Designing a minibinder against a MoaF-related domain-containing protein

The target, from Liquorilactobacillus nagelii, is: MVKYKIVGHEYLFDFGENAKYQLKFKSETELEVKVVADSYFKSGIVNHFTIEMTEVRDGLYLLTWTEPDSGNTVSHVDDFTAKVAYTNITNVPDNQFWRLKGTIKQLKD

The starting binder, 67 residues long, is: QPFDQLELLASLGPPTRAELPRLRRRAEDMLAEIGDVLPEEIDRFLEVLVGQVRRAREALRERRERQ

Predicted complex (target, then binder):
Amino acid sequence: MVKYKIVGHEYLFDFGENAKYQLKFKSETELEVKVVADSYFKSGIVNHFTIEMTEVRDGLYLLTWTEPDSGNTVSHVDDFTAKVAYTNITNVPDNQFWRLKGTIKQLKD
Amino acid sequence: QPFDQLELLASLGPPTRAELPRLRRRAEDMLAEIGDVLPEEIDRFLEVLVGQVRRAREALRERRERQ
């Protein structure tokens, strides 16, 4: 399977006014997320996550991970061809669920 | 909507065969706006979701044990 070349690149994931993140794919398992806008976290905060990346079809990825500190379970459906992303975030400790649709824009290499 | 996702993570044990129909519906829902999704693409997505649910339940169990 030939992977879409997202490893080594950085993207703006824009889910709306209070949900913007720069995702840097450092490897197939290492994701760096910089907060651009968020209702709870200050702009500029950088988080590092171990993820699982699965290509379902050319350019269509399922990204899955957990965030131990927050208790979040996160799943992304990322369509790099259409430049559309869907995030699904579940926080069981606080009984919260978010499903957002956004856009993907590649930033400079 | 939110009940299906929260219900999938309410149990902290390994995903069971009885849960597969619900997990498959979840996979289909997550792909609902993606055009021309093939059955084998849904099957692949389901496999990943089963793994994610397993990992999430393990992480939540560990978090609860640390309280």
């Amino acid at each position: 399977m030939v992977k879409y070349k997202i490893v080594g690149h950085e993207y703006l994931f824009d889910f709306g006014e209070n949900a913007k993140y720069q995702l840097k794919f450092k490897s197939e398992t290492e994701l760096e997320v910089k907060v651009v806008a968020d209702s709870y976290f200050k702009s500029g905060i950088v988080n590092h996550f171990t993820i699982e990346m699965t290509e379902v079809r050319d350019g269509l990825y399922l990204l899955t991970w957990t965030e131990p500190d927050s208790g979040n379970t996160v799943s992304h459906v990322d369509d790099f061809t259409a430049k559309v992303a869907y995030t699904n975030i579940t926080n069981v400790p606080d009984n919260q669920f978010w499903r957002l649709k956004g856009t993907i824009k590649q930033l400079k290499d | 909507q939110p009940f299906d996702q929260l219900e999938l993570l309410a149990s902290l044990g390994p995903p069971t065969r009885a849960e597969l129909p619900r997990l498959r519906r979840r996979a289909e829902d997550m792909l609902a706006e993606i055009g021309d999704v093939l059955p084998e693409e849904i099957d692949r997505f389901l496999e990943v979701l089963v793994g994610q649910v397993r990992r999430a339940r393990e992480a939540l169990r560990e978090r609860r044990e640390r309280q």

The site is mostly a face of β-strands. Target L60, L62 and V77 form a hydrophobic patch, with R57 and Y86 nearby, and T54, T64, T73 and T90 extend the surface toward the P68–S70 loop and the helical V92 and P93. The binder covers this face with an N-terminal loop, two helices and the loop between them. All structures and outcomes here are computed predictions about the interface, not measurements. Each round makes replacements in the binder and compares the result with the parent sequence, the best design so far.

1. If you make L6N/R26F/R44W, predicted binding drops sharply. The variant has no reliable bound pose, so only the old contacts can guide us. Binder L6, in the N-terminal loop, lies against target T90, V92 and N95, where asparagine would offer less nonpolar surface. Binder R44, in helix 2, hydrogen-bonds to the backbone of target E55 and V56, which tryptophan may struggle to reproduce. Binder R26, in helix 1, has no consistent contact. The starting sequence remains the parent.

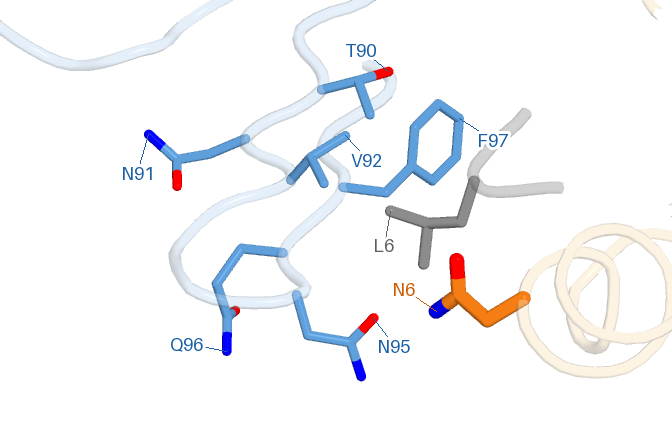
L6N is shown with the variant laid onto the parent's pose, the old side chain in gray, the new one in orange, and target T90, V92, N95 and their neighbours in blue. Here and below, any dashes link polar atoms that lie close in one sampled model; the discussion ignores those that don't recur across predictions.

2. What L6M/Q52H does is boost predicted binding. Binder M6 keeps leucine's contacts with target T90, V92 and N95 and also reaches Q96, plausibly because methionine is longer and more flexible. In helix 2, binder H52 retains glutamine's packing against target T64 and T73 and its hydrogen bond to the V74 backbone, while trading a backbone bond to W65 for packing against that residue. A flat ring may suit this strand surface. Either replacement could supply the gain, and both enter the parent sequence.

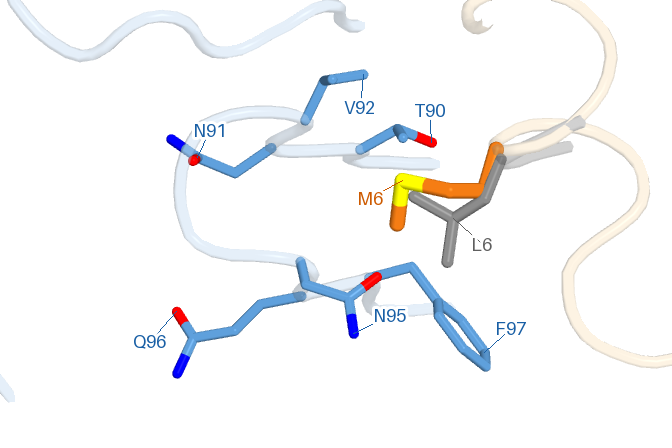
L6M is shown beside target T90, V92, N95 and Q96.

3. Variant M30N/R63Q is predicted to be strongly affinity-lowering. The model cannot place it with confidence. In the parent, M30 of helix 1 rests on target V77, a poor neighbour for a polar asparagine. Binder R63, late in helix 2, hydrogen-bonds to the backbone of target P68 and D69 while lying against G71 and P93. The shorter glutamine probably cannot do both jobs. Neither replacement is kept.

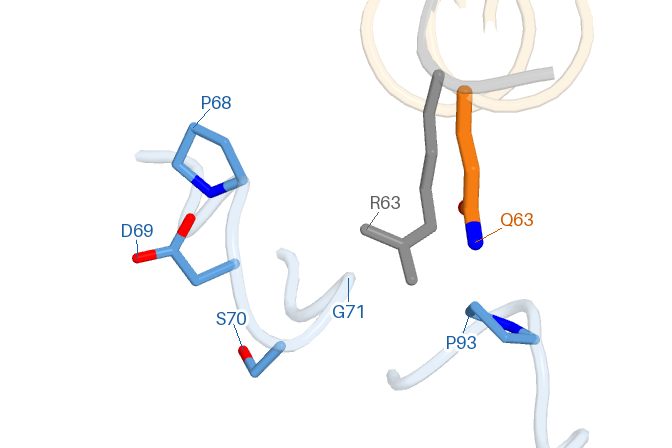
R63Q is shown with the target's P68–G71 stretch and P93.

4. Bearing R26L/E33L/L60Q, the binder is expected to bind less strongly. Binder L26 removes a positive charge near target R99 but gives up the parent's hydrogen bond to N88. Binder L33 still leans on target Y86, without glutamate's hydrogen bond to it or salt bridge to K101. Binder Q60, in helix 2, keeps target V92 but loses P93. Packing of binder Q5 on target T90 and binder L9 on target V92 also disappears. These losses seem to outweigh any relief from repulsion, and the parent stands.

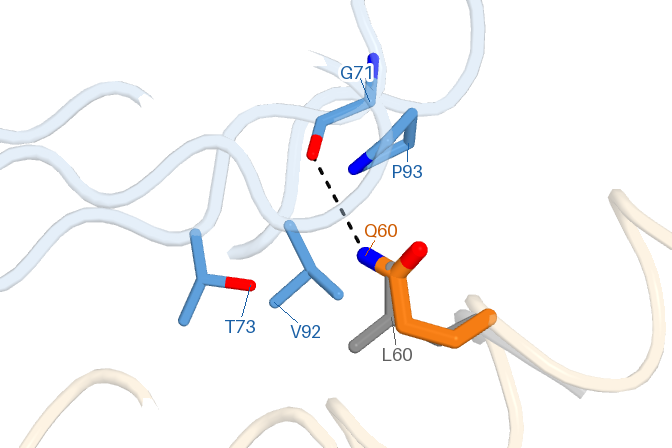
L60Q is shown near target G71, T73, V92 and P93.

5. When I34L/R63M is applied, binding should weaken greatly. No dependable pose emerges. Binder I34, in the connecting loop, sits on target L60 and V77, and leucine keeps its hydrophobicity but branches differently. Methionine at binder position 63 could preserve some packing, but cannot donate arginine's hydrogen bonds to the target's P68 and D69 backbone. A second poor result involving R63 makes it a suspect, though I34L may contribute. The parent is unchanged.

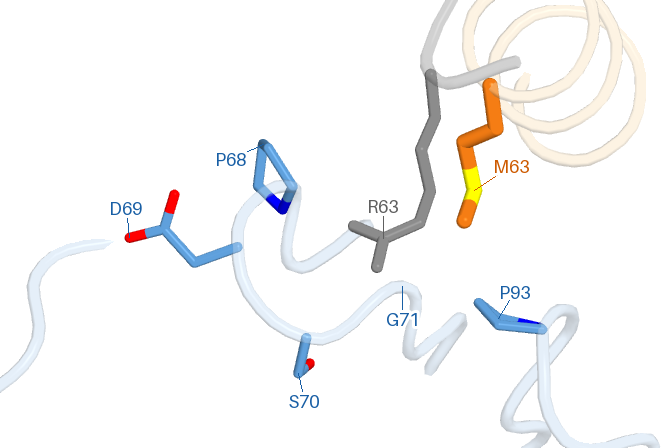
R63M is shown beside target P68, D69, S70, G71 and P93.

6. If you make Q5F/L38D/H52Y, modelled binding falls steeply. The variant's placement is uncertain. Phenylalanine cannot form the hydrogen bond from binder Q5 to target T90. L38D puts a charge at a loop position that only grazes target R57. Tyrosine may be too large for the space that binder H52 occupies among target T64, W65 and T73. These explanations cannot be separated, and all three replacements are dropped.

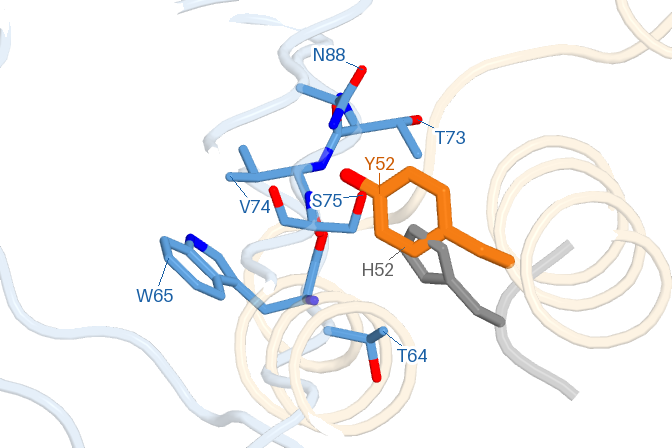
H52Y is shown near target T64, W65, T73 and V74, with the variant laid onto the parent's pose.

7. What R55Y/A56L does is cut predicted binding sharply. The model finds no convincing arrangement for the complex. Both positions lie in helix 2. Binder R55 forms a salt bridge with target E52, which neutral tyrosine cannot replace. Binder A56 sits against target T73, and where a methyl group already reaches the target, leucine may push the helix away. The parent is retained.

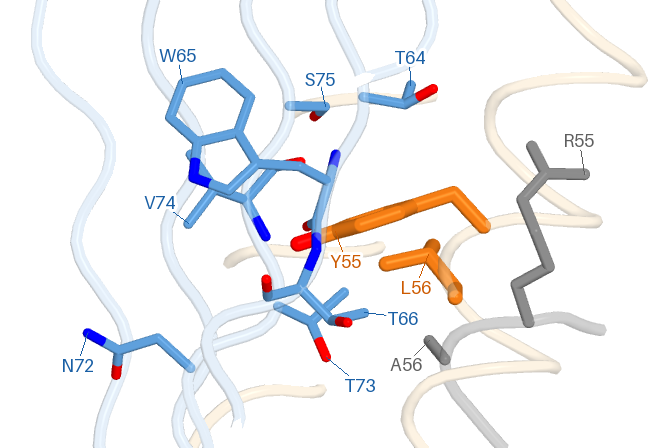
R55Y/A56L is shown with target T64, T66, T73 and their neighbours, the variant laid onto the parent's pose.

8. Variant Q5D/G35P is predicted to be affinity-enhancing. Binder D5 still packs against target T90 but loses glutamine's hydrogen bond to it. In the connecting loop, binder P35 preserves glycine's backbone hydrogen bond to target R57. These contacts do not explain the gain. Proline might hold the loop in a suitable shape, but neither replacement is tested alone. Both join the parent sequence.

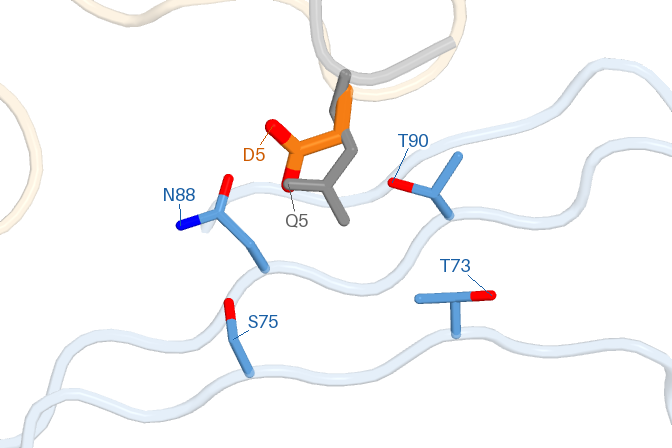
Q5D is shown near target T73, S75, N88 and T90.

9. Bearing E33Q/E41D/A56L, the binder is expected to bind far more weakly. It has no trustworthy pose. Binder E33 now only packs on target Y86, which glutamine could plausibly do too. Binder E41, in helix 2, lies against target V56 and R57 and forms a salt bridge with R57, and aspartate keeps the charge with less reach. A56L again adds bulk facing target T73, so crowding is another candidate. None is carried forward.

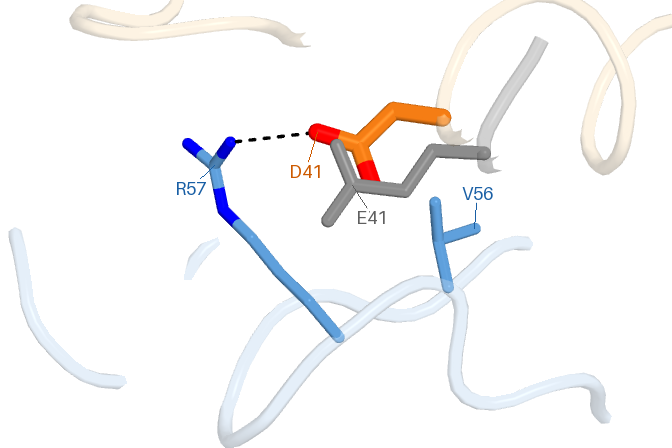
E41D is shown beside target V56 and R57.

10. When D36E/E41A is applied, binding should weaken. Both replacements loosen the hold on target R57. Binder E36 merely brushes it, losing the backbone hydrogen bond made by D36. Binder A41 loses the salt bridge and keeps only a faint contact with target V56. New packing between binder I34 and target Y86 apparently does not compensate, so the parent stays.

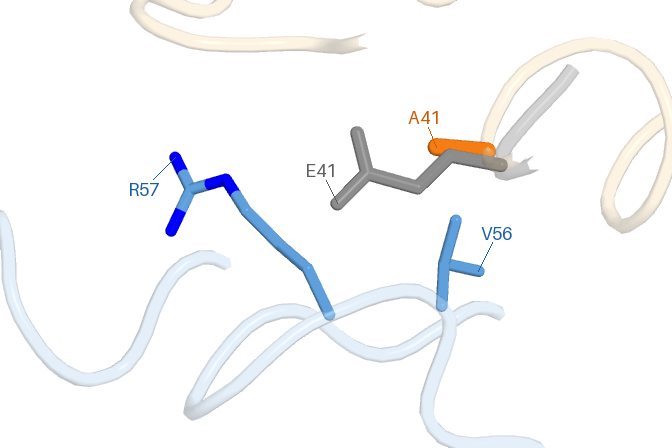
E41A is shown next to target V56 and R57.

11. If you make P35G/H52Q, predicted binding goes down a long way. Both positions revert to their starting residues. Binder G35 keeps the backbone bond to target R57, and binder Q52 again hydrogen-bonds to the target W65 backbone instead of packing on that residue. Elsewhere, binder R44 regains a bond to the target E55 backbone, but binder L9 loses target T73, and binder R63 loses its P68 bond and G71 packing. The result supports P35 and H52 as a pair, and the parent keeps both.

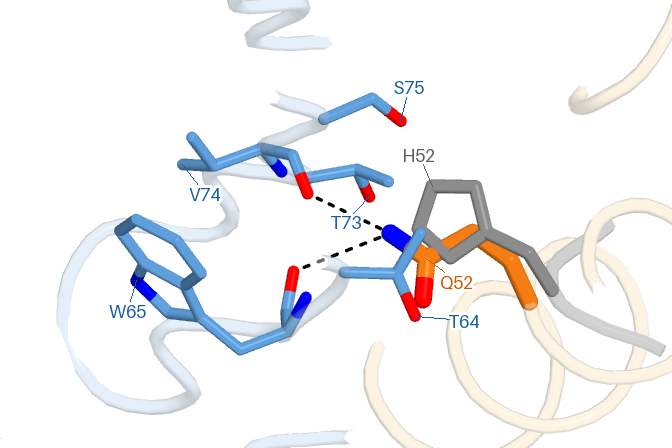
H52Q is shown among target T64, W65, T73, V74 and S75.

12. What D5Q/F45D does is greatly reduce predicted binding. The pose becomes unreliable. Glutamine at binder position 5 sat against target T90 in earlier parents, so suspicion falls mainly on F45D. Binder F45, in helix 2, covers target V56, L62 and V77. Aspartate there would face nonpolar side chains, probably shedding water without gaining a partner for its charge. Both replacements are discarded.

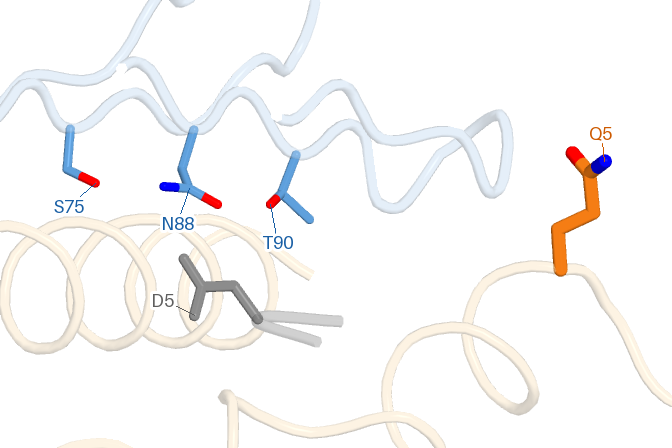
D5Q is shown near target S75, N88 and T90, with the variant laid onto the parent's pose.

13. Variant E41V/V48Y is predicted to be strongly affinity-lowering. Binder V41 still packs on target V56 and R57 but cannot form the salt bridge. Binder V48, midway along helix 2, nestles against target T54 and L62, whereas Y48 finds no lasting contact. One turn away, binder H52 loses its packing on target W65 and its bond to the V74 backbone, suggesting that the large ring disturbs how the helix sits. The parent stands.

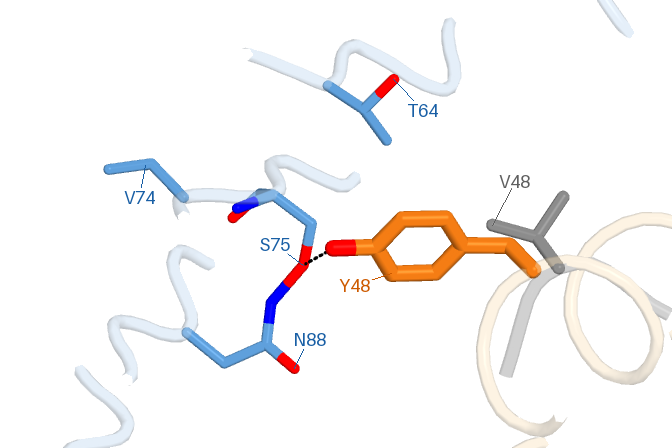
V48Y is shown near target T64, V74, S75 and N88, with the parent laid onto the variant's pose.

14. Bearing F45M/V48Y/R63Q, the binder is expected to bind much less strongly. The model settles on no clear pose. Methionine at binder position 45 remains chemically suited to target V56, L62 and V77. The other two replacements have each appeared in a poor variant already: V48Y may crowd target T54 and L62, and R63Q removes the arginine that reaches the P68–D69 backbone. This round therefore says little about M45, and nothing is kept.

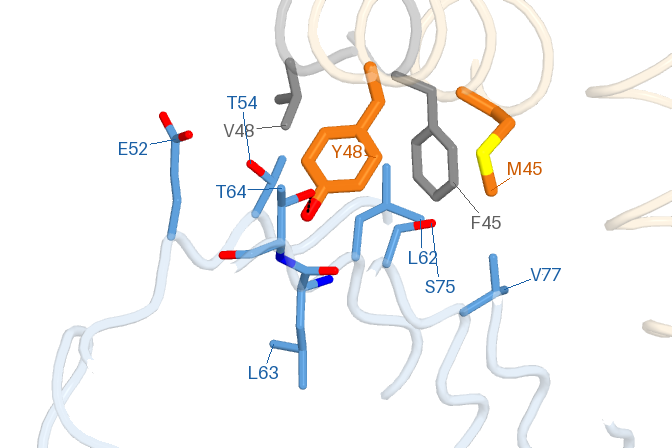
F45M/V48Y is shown with target T54, L62, V77 and nearby strand residues.

15. When L31I/V37Y/L60N is applied, binding should weaken. Binder I31, in helix 1, loses a marginal contact with target L60, and binder Y37 only skims target R57, as valine did. Binder N60 trades leucine's packing on target V92 and P93 for glancing contacts with them and G71. Binder M30 gains target L62, but the D5–T90, L9–V92 and D36–R57 contacts (binder first) vanish. As in round 4, a polar residue at binder position 60 seems to loosen packing around target V92. The parent is unchanged.

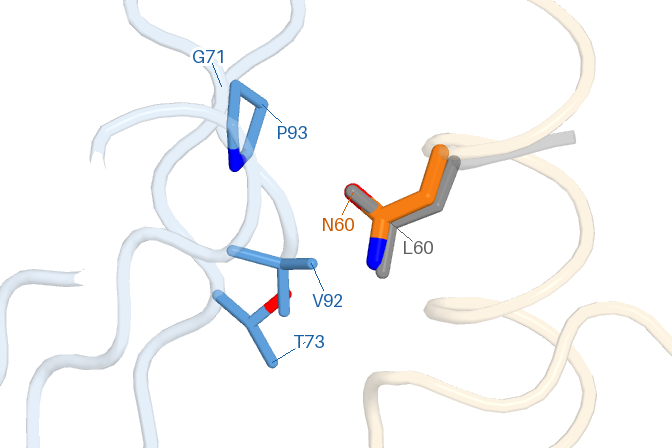
L60N is shown near target G71, T73, V92 and P93.

16. If you make R44T/V48W, modelled binding drops substantially. Binder T44 loses arginine's packing on target V56 and only grazes T54. Binder W48 keeps target T54 and L62 and adds E52 and M53, yet binder H52 again loses target W65 and the V74 backbone bond. Seeing this with both tyrosine and tryptophan suggests that bulk at position 48 unseats H52, even when the larger residue gains contacts of its own. Neither replacement is kept.

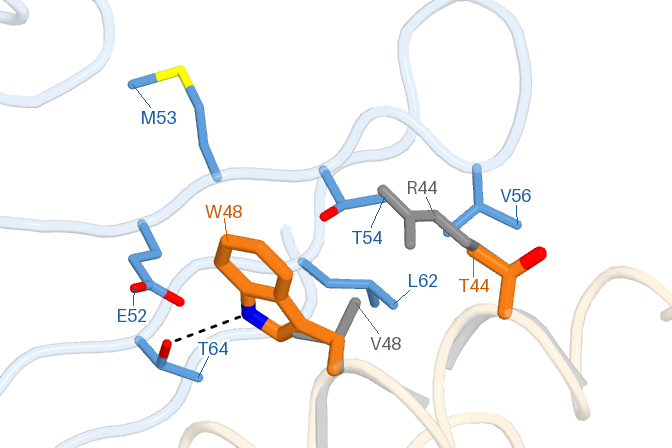
R44T/V48W is shown with target E52, M53, T54, V56, L62 and T64.

17. What E33Y/D36G/F45A does is improve predicted binding. Binder Y33 keeps the packing on target Y86, now with an aromatic side chain. Binder G36 retains the backbone bond to target R57, which needs no side chain. Binder A45 gives up most of phenylalanine's contacts and only brushes target L62, while binder M30 now packs on L62, perhaps using the freed space. The contacts do not fully explain the gain, and no single replacement can claim it. All three enter the parent sequence.

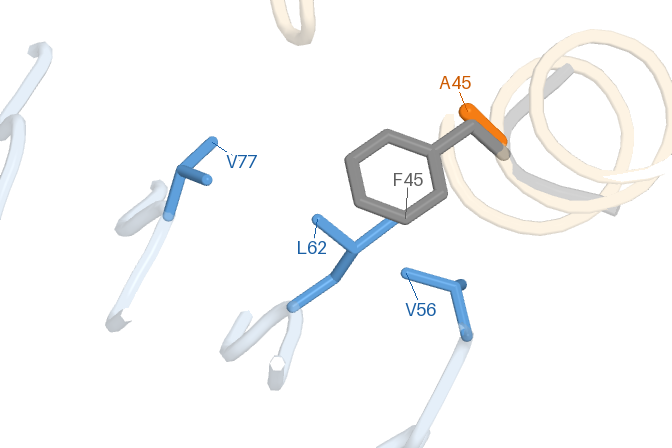
F45A is shown beside target V56, L62 and V77.

The best design comes from round 17 and carries Q5D/L6M/E33Y/G35P/D36G/F45A/Q52H. It has a confidently modelled interface and is predicted to bind far better than the starting binder. Its sequence is: QPFDDMELLASLGPPTRAELPRLRRRAEDMLAYIPGVLPEEIDRALEVLVGHVRRAREALRERRERQ

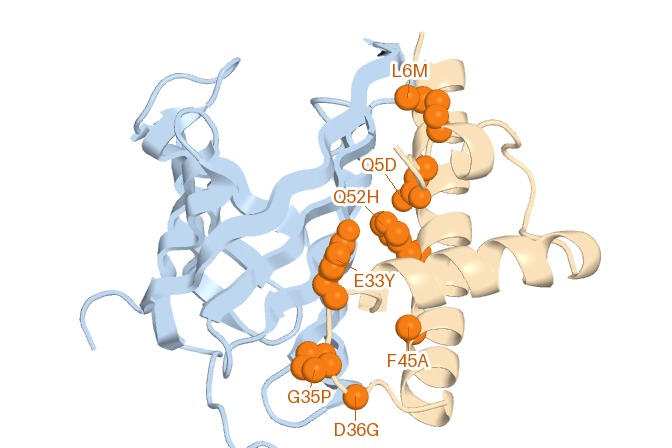
The whole final complex is shown with the target in pale blue, the binder in pale orange, and side chains that differ from the start as orange spheres.

Because the replacements come in groups, preferences at single positions are inferences. The predictions favor nonpolar cover in two places: binder M6, L9 and L60 around target V92, and binder M30, I34 and V48 over target L60, L62 and V77. Binder position 45 accepts alanine in the best design, where Y33 packs on target Y86.

Among polar contacts, the predictions favor binder H52 lying on target T64, W65 and T73 while bonding to the V74 backbone, and a long hydrogen-bond donor, binder R63, reaching the P68–D69 backbone. Target R57 is best met by binder E41 and the backbone of P35 and G36, and target E52 by binder R55. They argue against large side chains at binder positions 48 and 56, aspartate at 45, polar residues at 60, and giving up E41 or R63.